The target was the archaeal signal recognition particle 19 kDa protein.

Target sequence: MRDKWVLWPIYFDIDASKKEGRKVGKELAVKNPTADEIFRAAKKLGLNPVKEEKAYPKRWWRKEGRVLVEKKGRKTDIIKRIAEIIKQNRGNI

Starting antibody Fv, with heavy and light chains each numbered sequentially: VH: QVQLVQSGAEVKKPGASVKVSCKAFGYTSTSYLIHWVRQAPGQGLEWVGWIDPVLGVTRYAQKFQGRVTMTRDTSISTAYMELSRLRSDDTAVYYCARADFFLYRLGLDYWGQGTMVTVSS VL: DIQMTQSPSSVSASVGDRVTIACQASQSIERWLNWYQQRPGKAPQLLIYKASNLRSGVPSRFSGSGSGTDFTLTINSLQPEDFATYYCQQNFDPIHTFGGGTKLEIK

A model of the two together, with the target as the first chain:
Amino acid sequence: MRDKWVLWPIYFDIDASKKEGRKVGKELAVKNPTADEIFRAAKKLGLNPVKEEKAYPKRWWRKEGRVLVEKKGRKTDIIKRIAEIIKQNRGNI
Amino acid sequence: QVQLVQSGAEVKKPGASVKVSCKAFGYTSTSYLIHWVRQAPGQGLEWVGWIDPVLGVTRYAQKFQGRVTMTRDTSISTAYMELSRLRSDDTAVYYCARADFFLYRLGLDYWGQGTMVTVSS
Amino acid sequence: DIQMTQSPSSVSASVGDRVTIACQASQSIERWLNWYQQRPGKAPQLLIYKASNLRSGVPSRFSGSGSGTDFTLTINSLQPEDFATYYCQQNFDPIHTFGGGTKLEIK
């Protein structure tokens, strides 16, 4: 558990400001991102994800869950790759 | 334009190891995976594994777990596959191939020329 | 590992024919299915990704369809250069697998 990164849906949320918790630029963000989408993206990246039913501290009322992933490379690179996969999955022709 | 160039043919004895290289030319993006796929003479394609050169993550087919190691040197845009404890049924052409992570991370869009590895006593 | 079963293992056809190749996954792979062409003595080449998307430069006589477990590659109006072996491949799971291949022979 201590060797995992925590990824929250708000990291990818186009409707959240960076102050609120968004971790990607709006060009990589999506509307209403879900923990399931993060989990599936992390699985494709081979990061052995685990989904948890936890609430984000600044948005606790949403109870959005979170995803734990293996610590591989930089957390910012993982976040960017996951954002891109989520966008591609949603943009599937 | 993108090109993958592999090291030359190898002849090995059973029990030895082989290390095949795959050098990427024509782009500097780190937004791809490098895959290794082999093909025994007259046989179909067999996926060996992939490496993410940025994250350092690897995944191997169960058949090769414990015998294959994939590495990279990003400073020279080169990926490596090392297969140990070689057997005669490891005789195959070994291809490296690229999956573009950001455009269409779905397929192996560029392939190396292949490296013949022959394992014989 | 997810098993990929291709059928038929070989097919003979004439120029101008329509040819259909099937690929079945041992579990749902959604649409994460790719098709490759391998001409004799050459490395494989990507034709179709994510079940139905043609790679740039691939002739429109090639098409792919399917989702879940059952997938089809169709070649309309077969040409002499289409004589090759065709492989499906799933990239749904981080452990990828190829089908056994289908050899297309020109009568």
């Amino acid at each position: 558990m201590r060797d995992k990164w925590v990824l929250w849906p708000i990291y990818f949320d186009i409707d959240a400001s960076k102050k609120e918790g968004r971790k990607v630029g709006k060009e990589l963000a999506v509307k209403n991102p879900t923990a399931d989408e993060i989990f599936r993206a992390a699985k494709k990246l081979g990061l052995n994800p685990v989904k948890e039913e936890k609430a984000y501290p600044k948005r606790w009322w949403r109870k959005e869950g979170r995803v734990l992933v293996e610590k591989k490379g930089r957390k910012t690179d993982i976040i960017k790759r996951i954002a891109e996969i989520i966008k591609q999955n949603r943009g599937n022709i | 334009q993108v090109q993958l160039v592999q090291s030359g043919a190898e002849v090995k004895k059973p029990g030895a190891s082989v290390k095949v290289s795959c050098k990427a030319f024509g782009y500097t993006s780190t937004s791809y995976l490098i895959h290794w796929v082999r093909q025994a003479p007259g046989q179909g394609l067999e996926w060996v594994g992939w490496i993410d050169p940025v994250l350092g993550v690897t995944r191997y087919a169960q058949k090769f777990q414990g015998r294959v190691t994939m590495t990279r040197d990003t400073s020279i845009s080169t990926a490596y596959m090392e297969l140990s404890r070689l057997r005669s049924d490891d005789t195959a052409v070994y291809y490296c191939a690229r999956a573009d992570f950001f455009l269409y991370r779905l397929g192996l869009d560029y392939w190396g020329q292949g490296t013949m590895v022959t394992v014989s006593s | 590992d997810i098993q990929m079963t291709q059928s038929p293992s070989s097919v003979s056809a004439s120029v101008g024919d329509r040819v259909t190749i099937a690929c079945q996954a041992s579990q749902s792979i959604e649409r994460w299915l790719n098709w490759y062409q391998q001409r004799p003595g050459k490395a494989p080449q990507l034709l179709i990704y994510k079940a139905s998307n043609l790679r740039s430069g691939v002739p429109s006589r090639f098409s792919g369809s399917g989702s879940g477990t059952d997938f089809t590659l169709t070649i309309n109006s077969l040409q002499p250069e289409d004589f090759a072996t065709y492989y499906c491949q799933q990239n749904f799971d981080p452990i990828h697998t190829f089908g056994g291949g289908t050899k297309l022979e020109i009568k």

All structures and binding effects were computed rather than measured, and may be mistaken.

The first mutant combined heavy L55E with light F92W, and its predicted binding was much weaker than that of the start. Heavy L55, in CDR-H2, had rested against target D77, I78 and R81, while light F92 only grazed target K44. The mutant could not be placed reliably. A carboxylate beside D77 and I78 was a plausible cause, but the two changes were not separated.

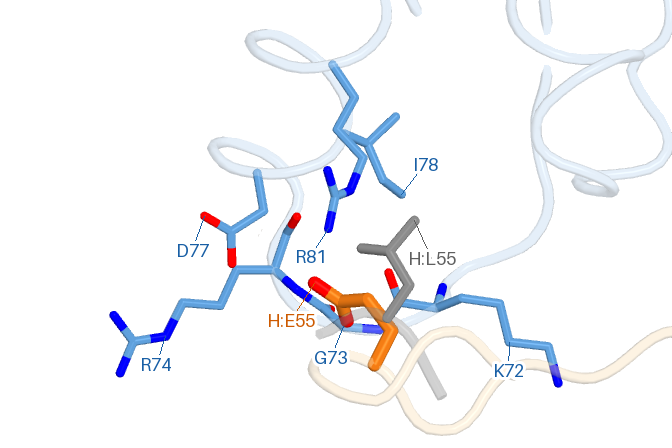
Heavy L55E laid onto the earlier pose near target K72, G73, R74, D77, I78 and R81, with the old side chain gray, the new one orange and target residues blue. These views use one predicted model apiece and draw its polar contacts as dashes; only those that persist from model to model count as bonds in the text.

Heavy L103N, in CDR-H3, was expected to reduce affinity sharply. The leucine had made only marginal contact with target Q88, and with asparagine no dependable binding mode emerged. So small a contact did not explain the loss.

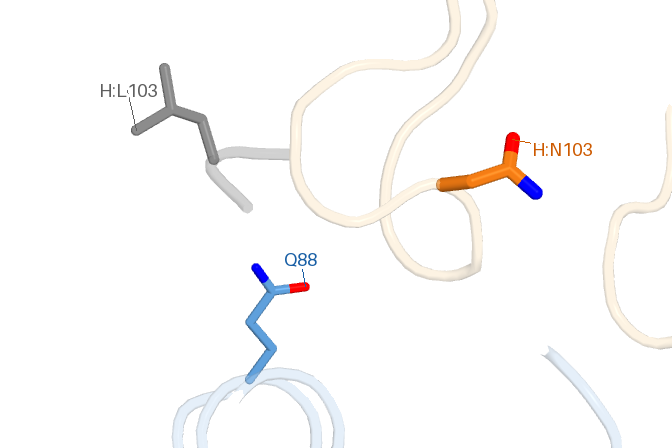
Heavy L103N overlaid on the earlier pose, with target Q88.

Light D93Y, in CDR-L3, gave a far poorer predicted binder. The aspartate had no consistent partner on the target, and the mutant's placement was uncertain. A bulky ring may have been hard to accommodate in this loop, though the contacts offered no explanation.

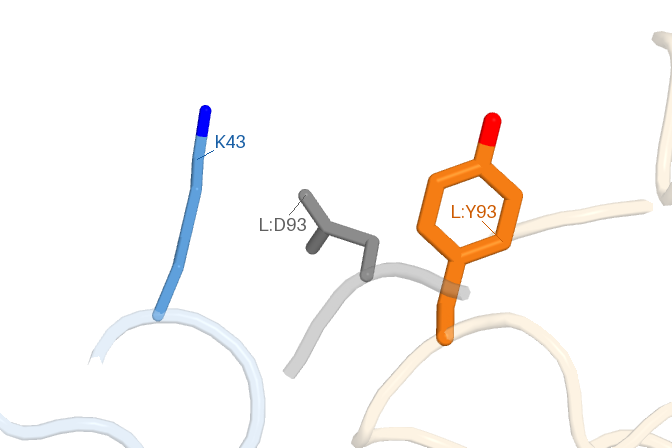
Light D93Y with target K43.

With heavy F102R, in CDR-H3, predicted binding was much stronger. Arginine lay against target E84 as phenylalanine had. The backbone hydrogen bond from this position to target Q88 disappeared, but heavy F101 and R105 gained hydrogen bonds to that residue. A positive side chain probably suited the acidic E84, although no salt bridge was seen, and the loop seemed to settle better around Q88. This mutant became the working design.

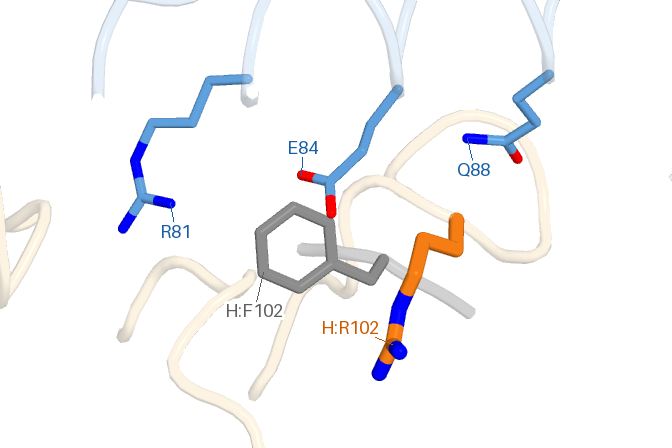
Heavy F102R with target R81, E84 and Q88.

Light D93G left predicted binding about the same as in the working design and was not kept. Glycine brushed target K44, where aspartate had made no lasting contact. The acidic side chain therefore appeared dispensable, even though tyrosine had fared badly here in the starting background.

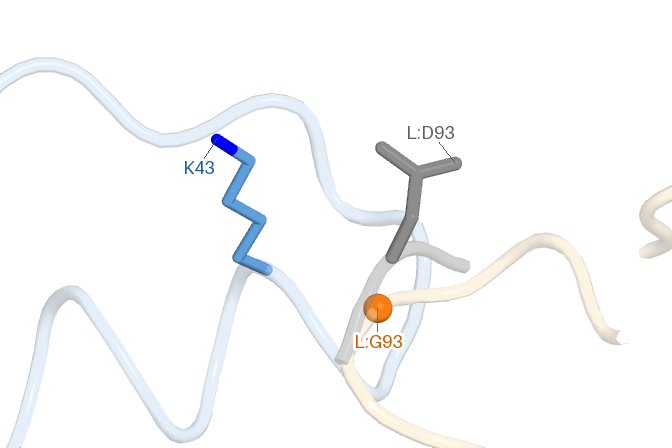
Light D93G beside target K43.

Heavy D52N, in CDR-H2, made predicted binding far weaker. The aspartate had lain against target R81 and formed a salt bridge with it, whereas the mutant had no convincing bound arrangement. Asparagine is nearly the same size but neutral, which pointed to the negative charge as the feature that mattered.

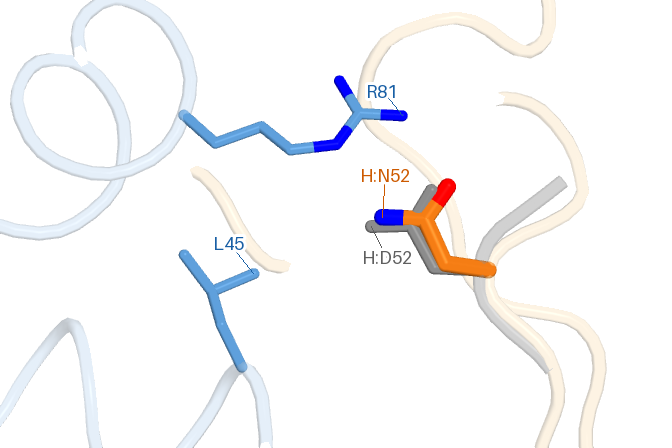
Heavy D52N superimposed on the earlier pose, with target L45 and R81.

A much poorer predicted binder resulted from heavy R102I. Where arginine had leaned on target E84, isoleucine scarcely reached E84 or Q88, and heavy F101, Y104 and R105 lost their backbone hydrogen bonds to target Q88. Together with the phenylalanine result, this suggested that a long, flexible, positive side chain supported the loop better than a hydrophobic one.

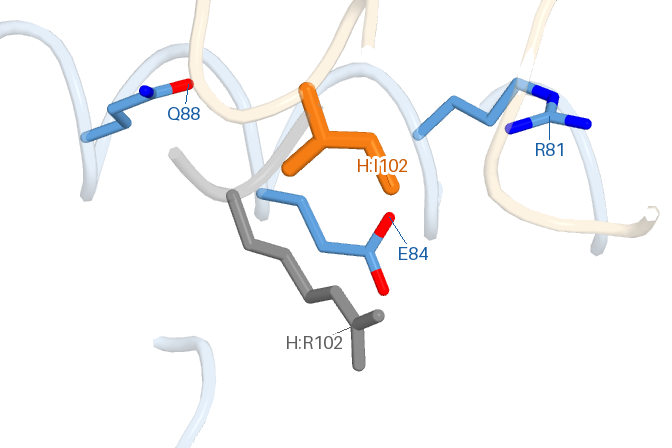
Heavy R102I with target R81, E84 and Q88.

Pairing heavy V54D with light N91D was expected to reduce affinity greatly. Heavy V54, in CDR-H2, had contacted target D77 and R81, and light N91, in CDR-L3, had hydrogen-bonded through its backbone to target K44. The mutant yielded no trustworthy complex. Repulsion between heavy D54 and target D77 was possible, but either change could have been responsible.

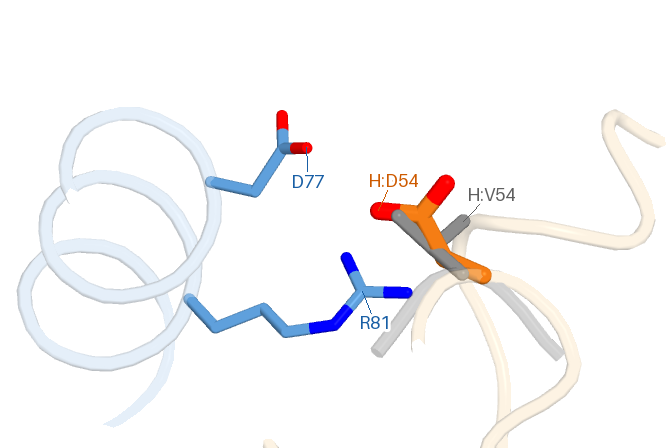
Heavy V54D laid onto the earlier pose, with target D77 and R81.

Heavy R105Q, in CDR-H3, was a comparable predicted binder and was not adopted. Arginine had reached target Q88, N89, G91 and N92. Glutamine confined its hydrogen bonds and packing to Q88, and heavy R102 added a backbone hydrogen bond there. The longer reach of arginine seemed unnecessary as long as Q88 stayed engaged.

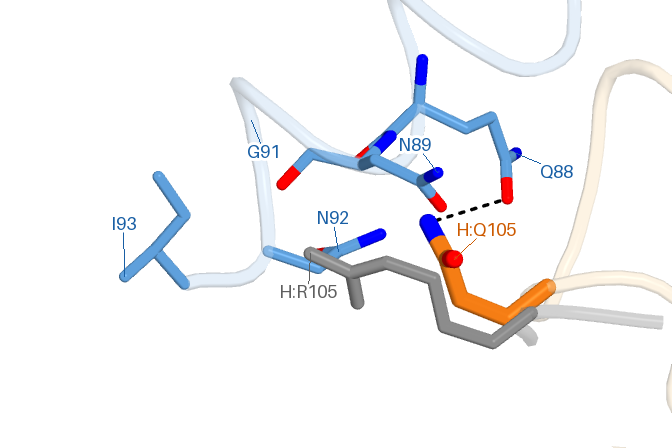
Heavy R105Q with target Q88, N89, G91, N92 and I93.

For heavy V54E alone, predicted binding was much weaker. Valine had sat against target D77 and R81, but with glutamate the antibody found no well-defined position. Both mutants carrying an acid here had fared badly, consistent with repulsion from D77 or lost nonpolar packing outweighing any attraction to R81.

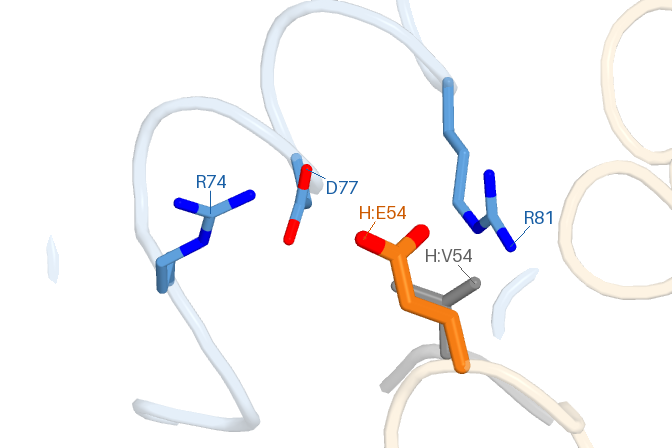
Heavy V54E overlaid on the earlier pose, with target R74, D77 and R81.

Light F92N and light D93L together produced a far poorer predicted binder. Light position 92 kept its backbone hydrogen bond to target K44, and position 93 still had no stable contact. The losses lay elsewhere: heavy W50 left target G46, and heavy R105 lost a hydrogen bond to the target Q88 backbone and its packing against N89. Altering CDR-L3 may have shifted how the Fv sat, but neither change could be singled out.

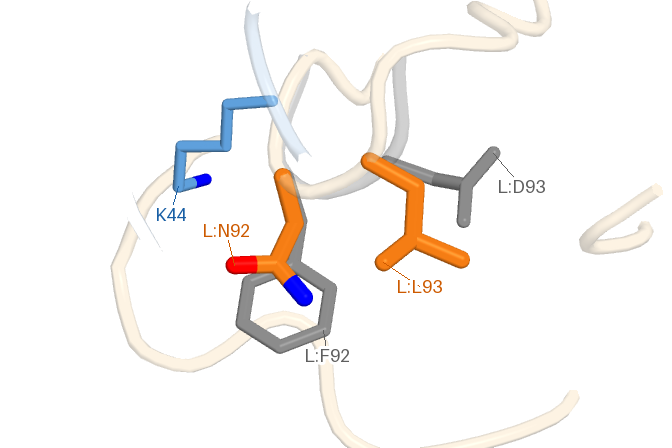
Light F92N and D93L with target K44, the old binder laid onto the new pose.

Heavy Y104T, in CDR-H3, was expected to reduce affinity. The tyrosine backbone had hydrogen-bonded to target Q88, while threonine held no persistent contact. Heavy R105 also lost its backbone bond to Q88 and its contact with target N89, and heavy W50 parted from target G46, although heavy L55 picked up target K72. The aromatic ring may have helped to hold the loop in shape.

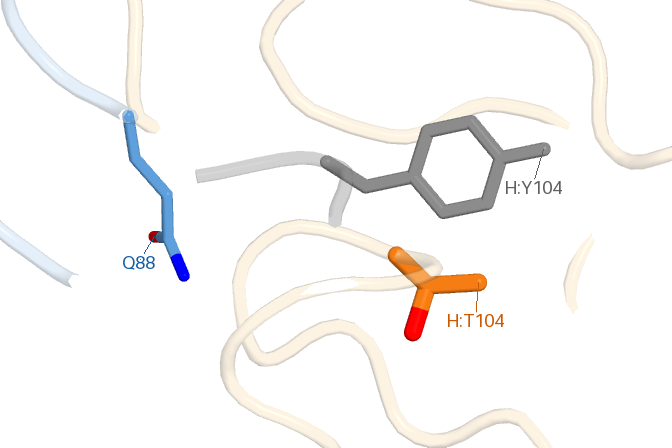
Heavy Y104T beside target Q88.

When heavy L55Y was combined with heavy F101D, predicted binding was far weaker. Heavy L55 had contacted target D77, I78 and R81. Heavy F101, in CDR-H3, had covered target L45, R81 and I85 and made a backbone hydrogen bond to Q88. No reliable complex was obtained for the mutant. Placing a charge on that largely nonpolar patch was probably costly, and tyrosine may have crowded its own site, but their effects were not resolved.

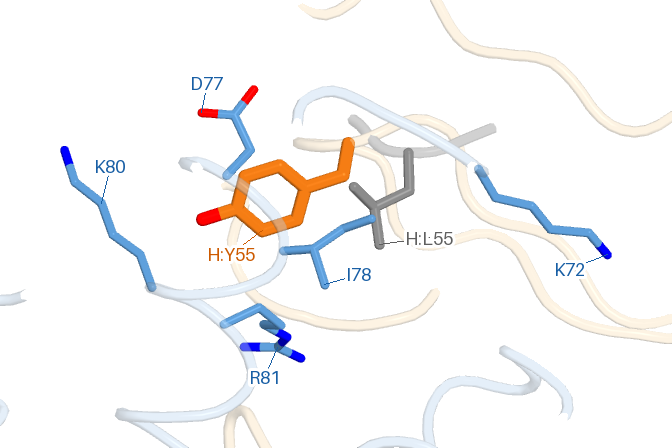
Heavy L55Y with target K72, D77, I78, K80 and R81.

Light W32Y, in CDR-L1, was a much poorer predicted binder. Tryptophan had spanned target K44 and N89, whereas tyrosine only skimmed K44. Heavy Y104 and R105 also lost hydrogen bonds to target Q88. The larger indole ring appeared both to fill this part of the interface and to steady CDR-H3.

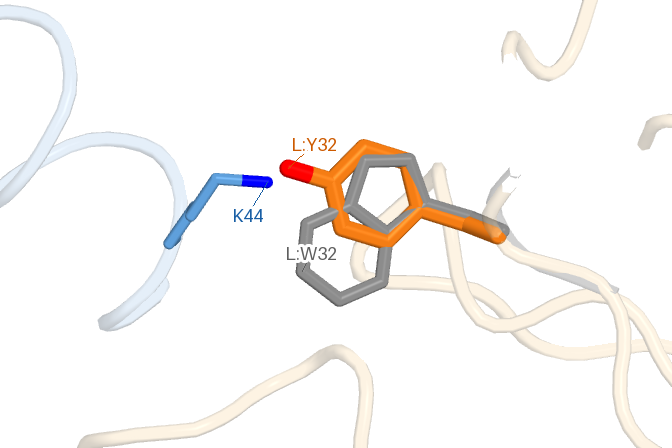
Light W32Y with target K44, the old binder superimposed on the new pose.

The pair heavy R105G and light P94S was expected to enhance affinity. Glycine gave up the arginine's side-chain contacts but kept the backbone hydrogen bond to target Q88. In CDR-L3, serine lay against target K44, where proline had met K43. Heavy F101 gained contact with target E84, heavy R102 a backbone bond to Q88, and light W32 contact with Q88, while heavy W50 lost target G46 and heavy Y104 its bond to Q88. The smaller residues may have allowed a closer fit, though neither earned the credit alone. Both were carried into the working design.

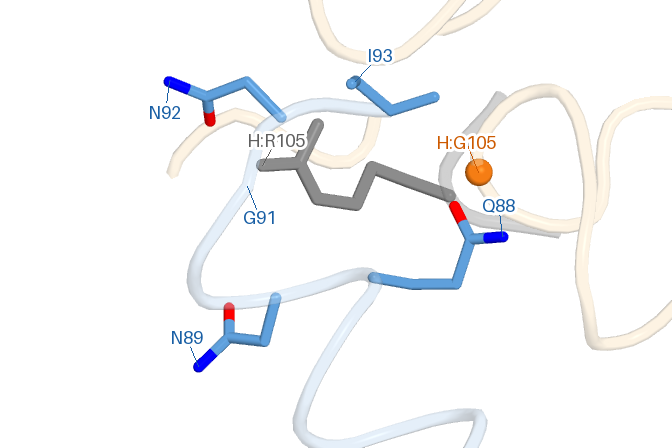
Heavy R105G with target Q88, N89, G91, N92 and I93.

Heavy S31N, in CDR-H1, made little difference to predicted binding relative to the new working design. Serine had hydrogen-bonded to target E84. Asparagine bonded to both R81 and E84, and heavy L55 regained target D77. The added hydrogen bond may merely have replaced one with water, and serine was retained.

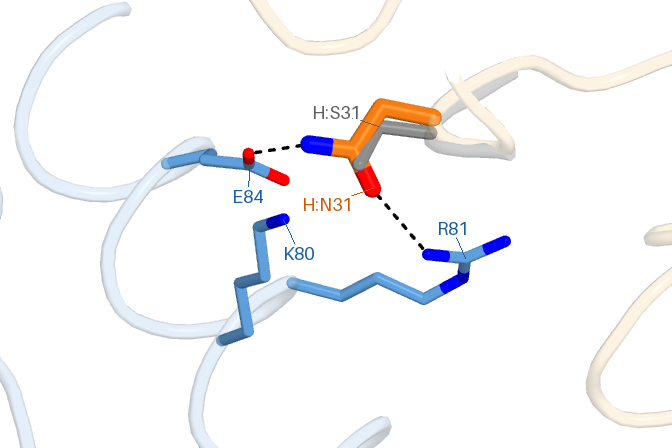
Heavy S31N with target K80, R81 and E84.

With heavy R102Q and heavy L106H, both in CDR-H3, predicted binding was much weaker. Glutamine only brushed target R81 and E84, giving up the arginine's packing against E84 and backbone bond to Q88. Histidine settled against target I93, where leucine had been loosely near K44, I85 and Q88. Heavy F101 came away from target L45, R81 and E84, while heavy Y104 moved onto L45 and I85. This looked like an unfavorable rearrangement of the loop, attributable to either change or both.

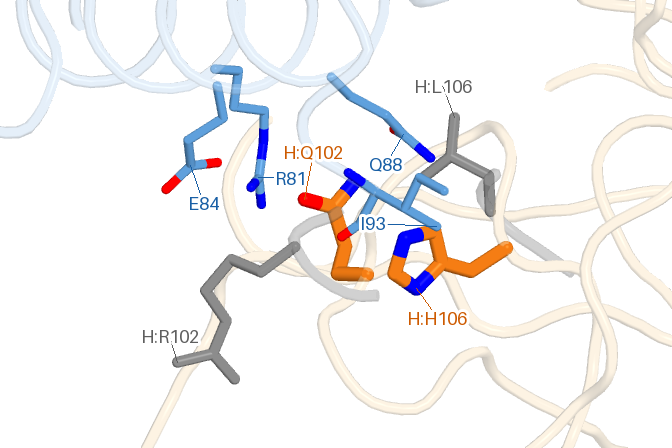
Heavy R102Q and L106H with target R81, E84, Q88 and I93, the old binder laid onto the new pose.

The framework change light Y49E gave a poorer predicted binder. Tyrosine had rested on target I93, and glutamate found no steady partner. Also lost were the backbone bond from heavy G105 to target Q88, the contact of light W32 with Q88, and the bond from light K50 to the target N89 backbone. A charged side chain was presumably a poor substitute for a ring beside isoleucine.

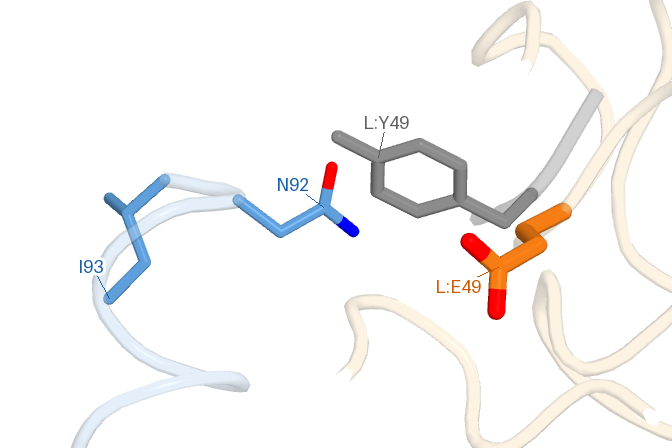
Light Y49E with target N92 and I93.

The best design of the series carried heavy F102R, heavy R105G and light P94S. It was a far better predicted binder than the start, and its interface was modelled with confidence.

Final sequence: VH: QVQLVQSGAEVKKPGASVKVSCKAFGYTSTSYLIHWVRQAPGQGLEWVGWIDPVLGVTRYAQKFQGRVTMTRDTSISTAYMELSRLRSDDTAVYYCARADFRLYGLGLDYWGQGTMVTVSS VL: DIQMTQSPSSVSASVGDRVTIACQASQSIERWLNWYQQRPGKAPQLLIYKASNLRSGVPSRFSGSGSGTDFTLTINSLQPEDFATYYCQQNFDSIHTFGGGTKLEIK

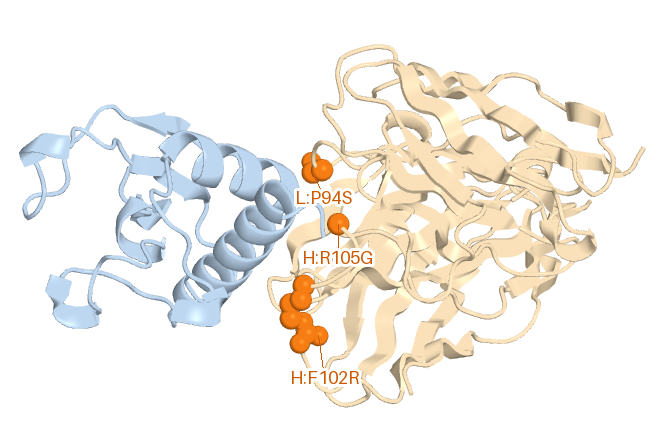
The whole final complex, with the target pale blue, the binder pale orange and the side chains that differ from the start as orange spheres.

Overall, the predictions favored an acid at heavy 52 to pair with target R81, nonpolar residues at heavy 54 and 55 against target D77 and I78, and phenylalanine at heavy 101 over target L45 and I85. The evidence for heavy 55 and 101 came only from contacts and double mutants. Arginine was preferred at heavy 102, beside target E84. The CDR-H3 backbone held target Q88, a role that needed no large side chain at heavy 105. On the light chain, the favored residues were tryptophan at 32, across target K44, Q88 and N89, and tyrosine at 49, on target I93, with the CDR-L3 backbone bonding to K44.

The predictions argued against neutralizing heavy D52, placing acids at heavy 54 or light 49, using hydrophobic residues at heavy 102 and shrinking light W32. Acids at heavy 55 and 101 were also suspect. They further favored keeping heavy L103 and Y104 and avoiding tyrosine at light 93, since side chains with little direct contact could still matter to predicted affinity.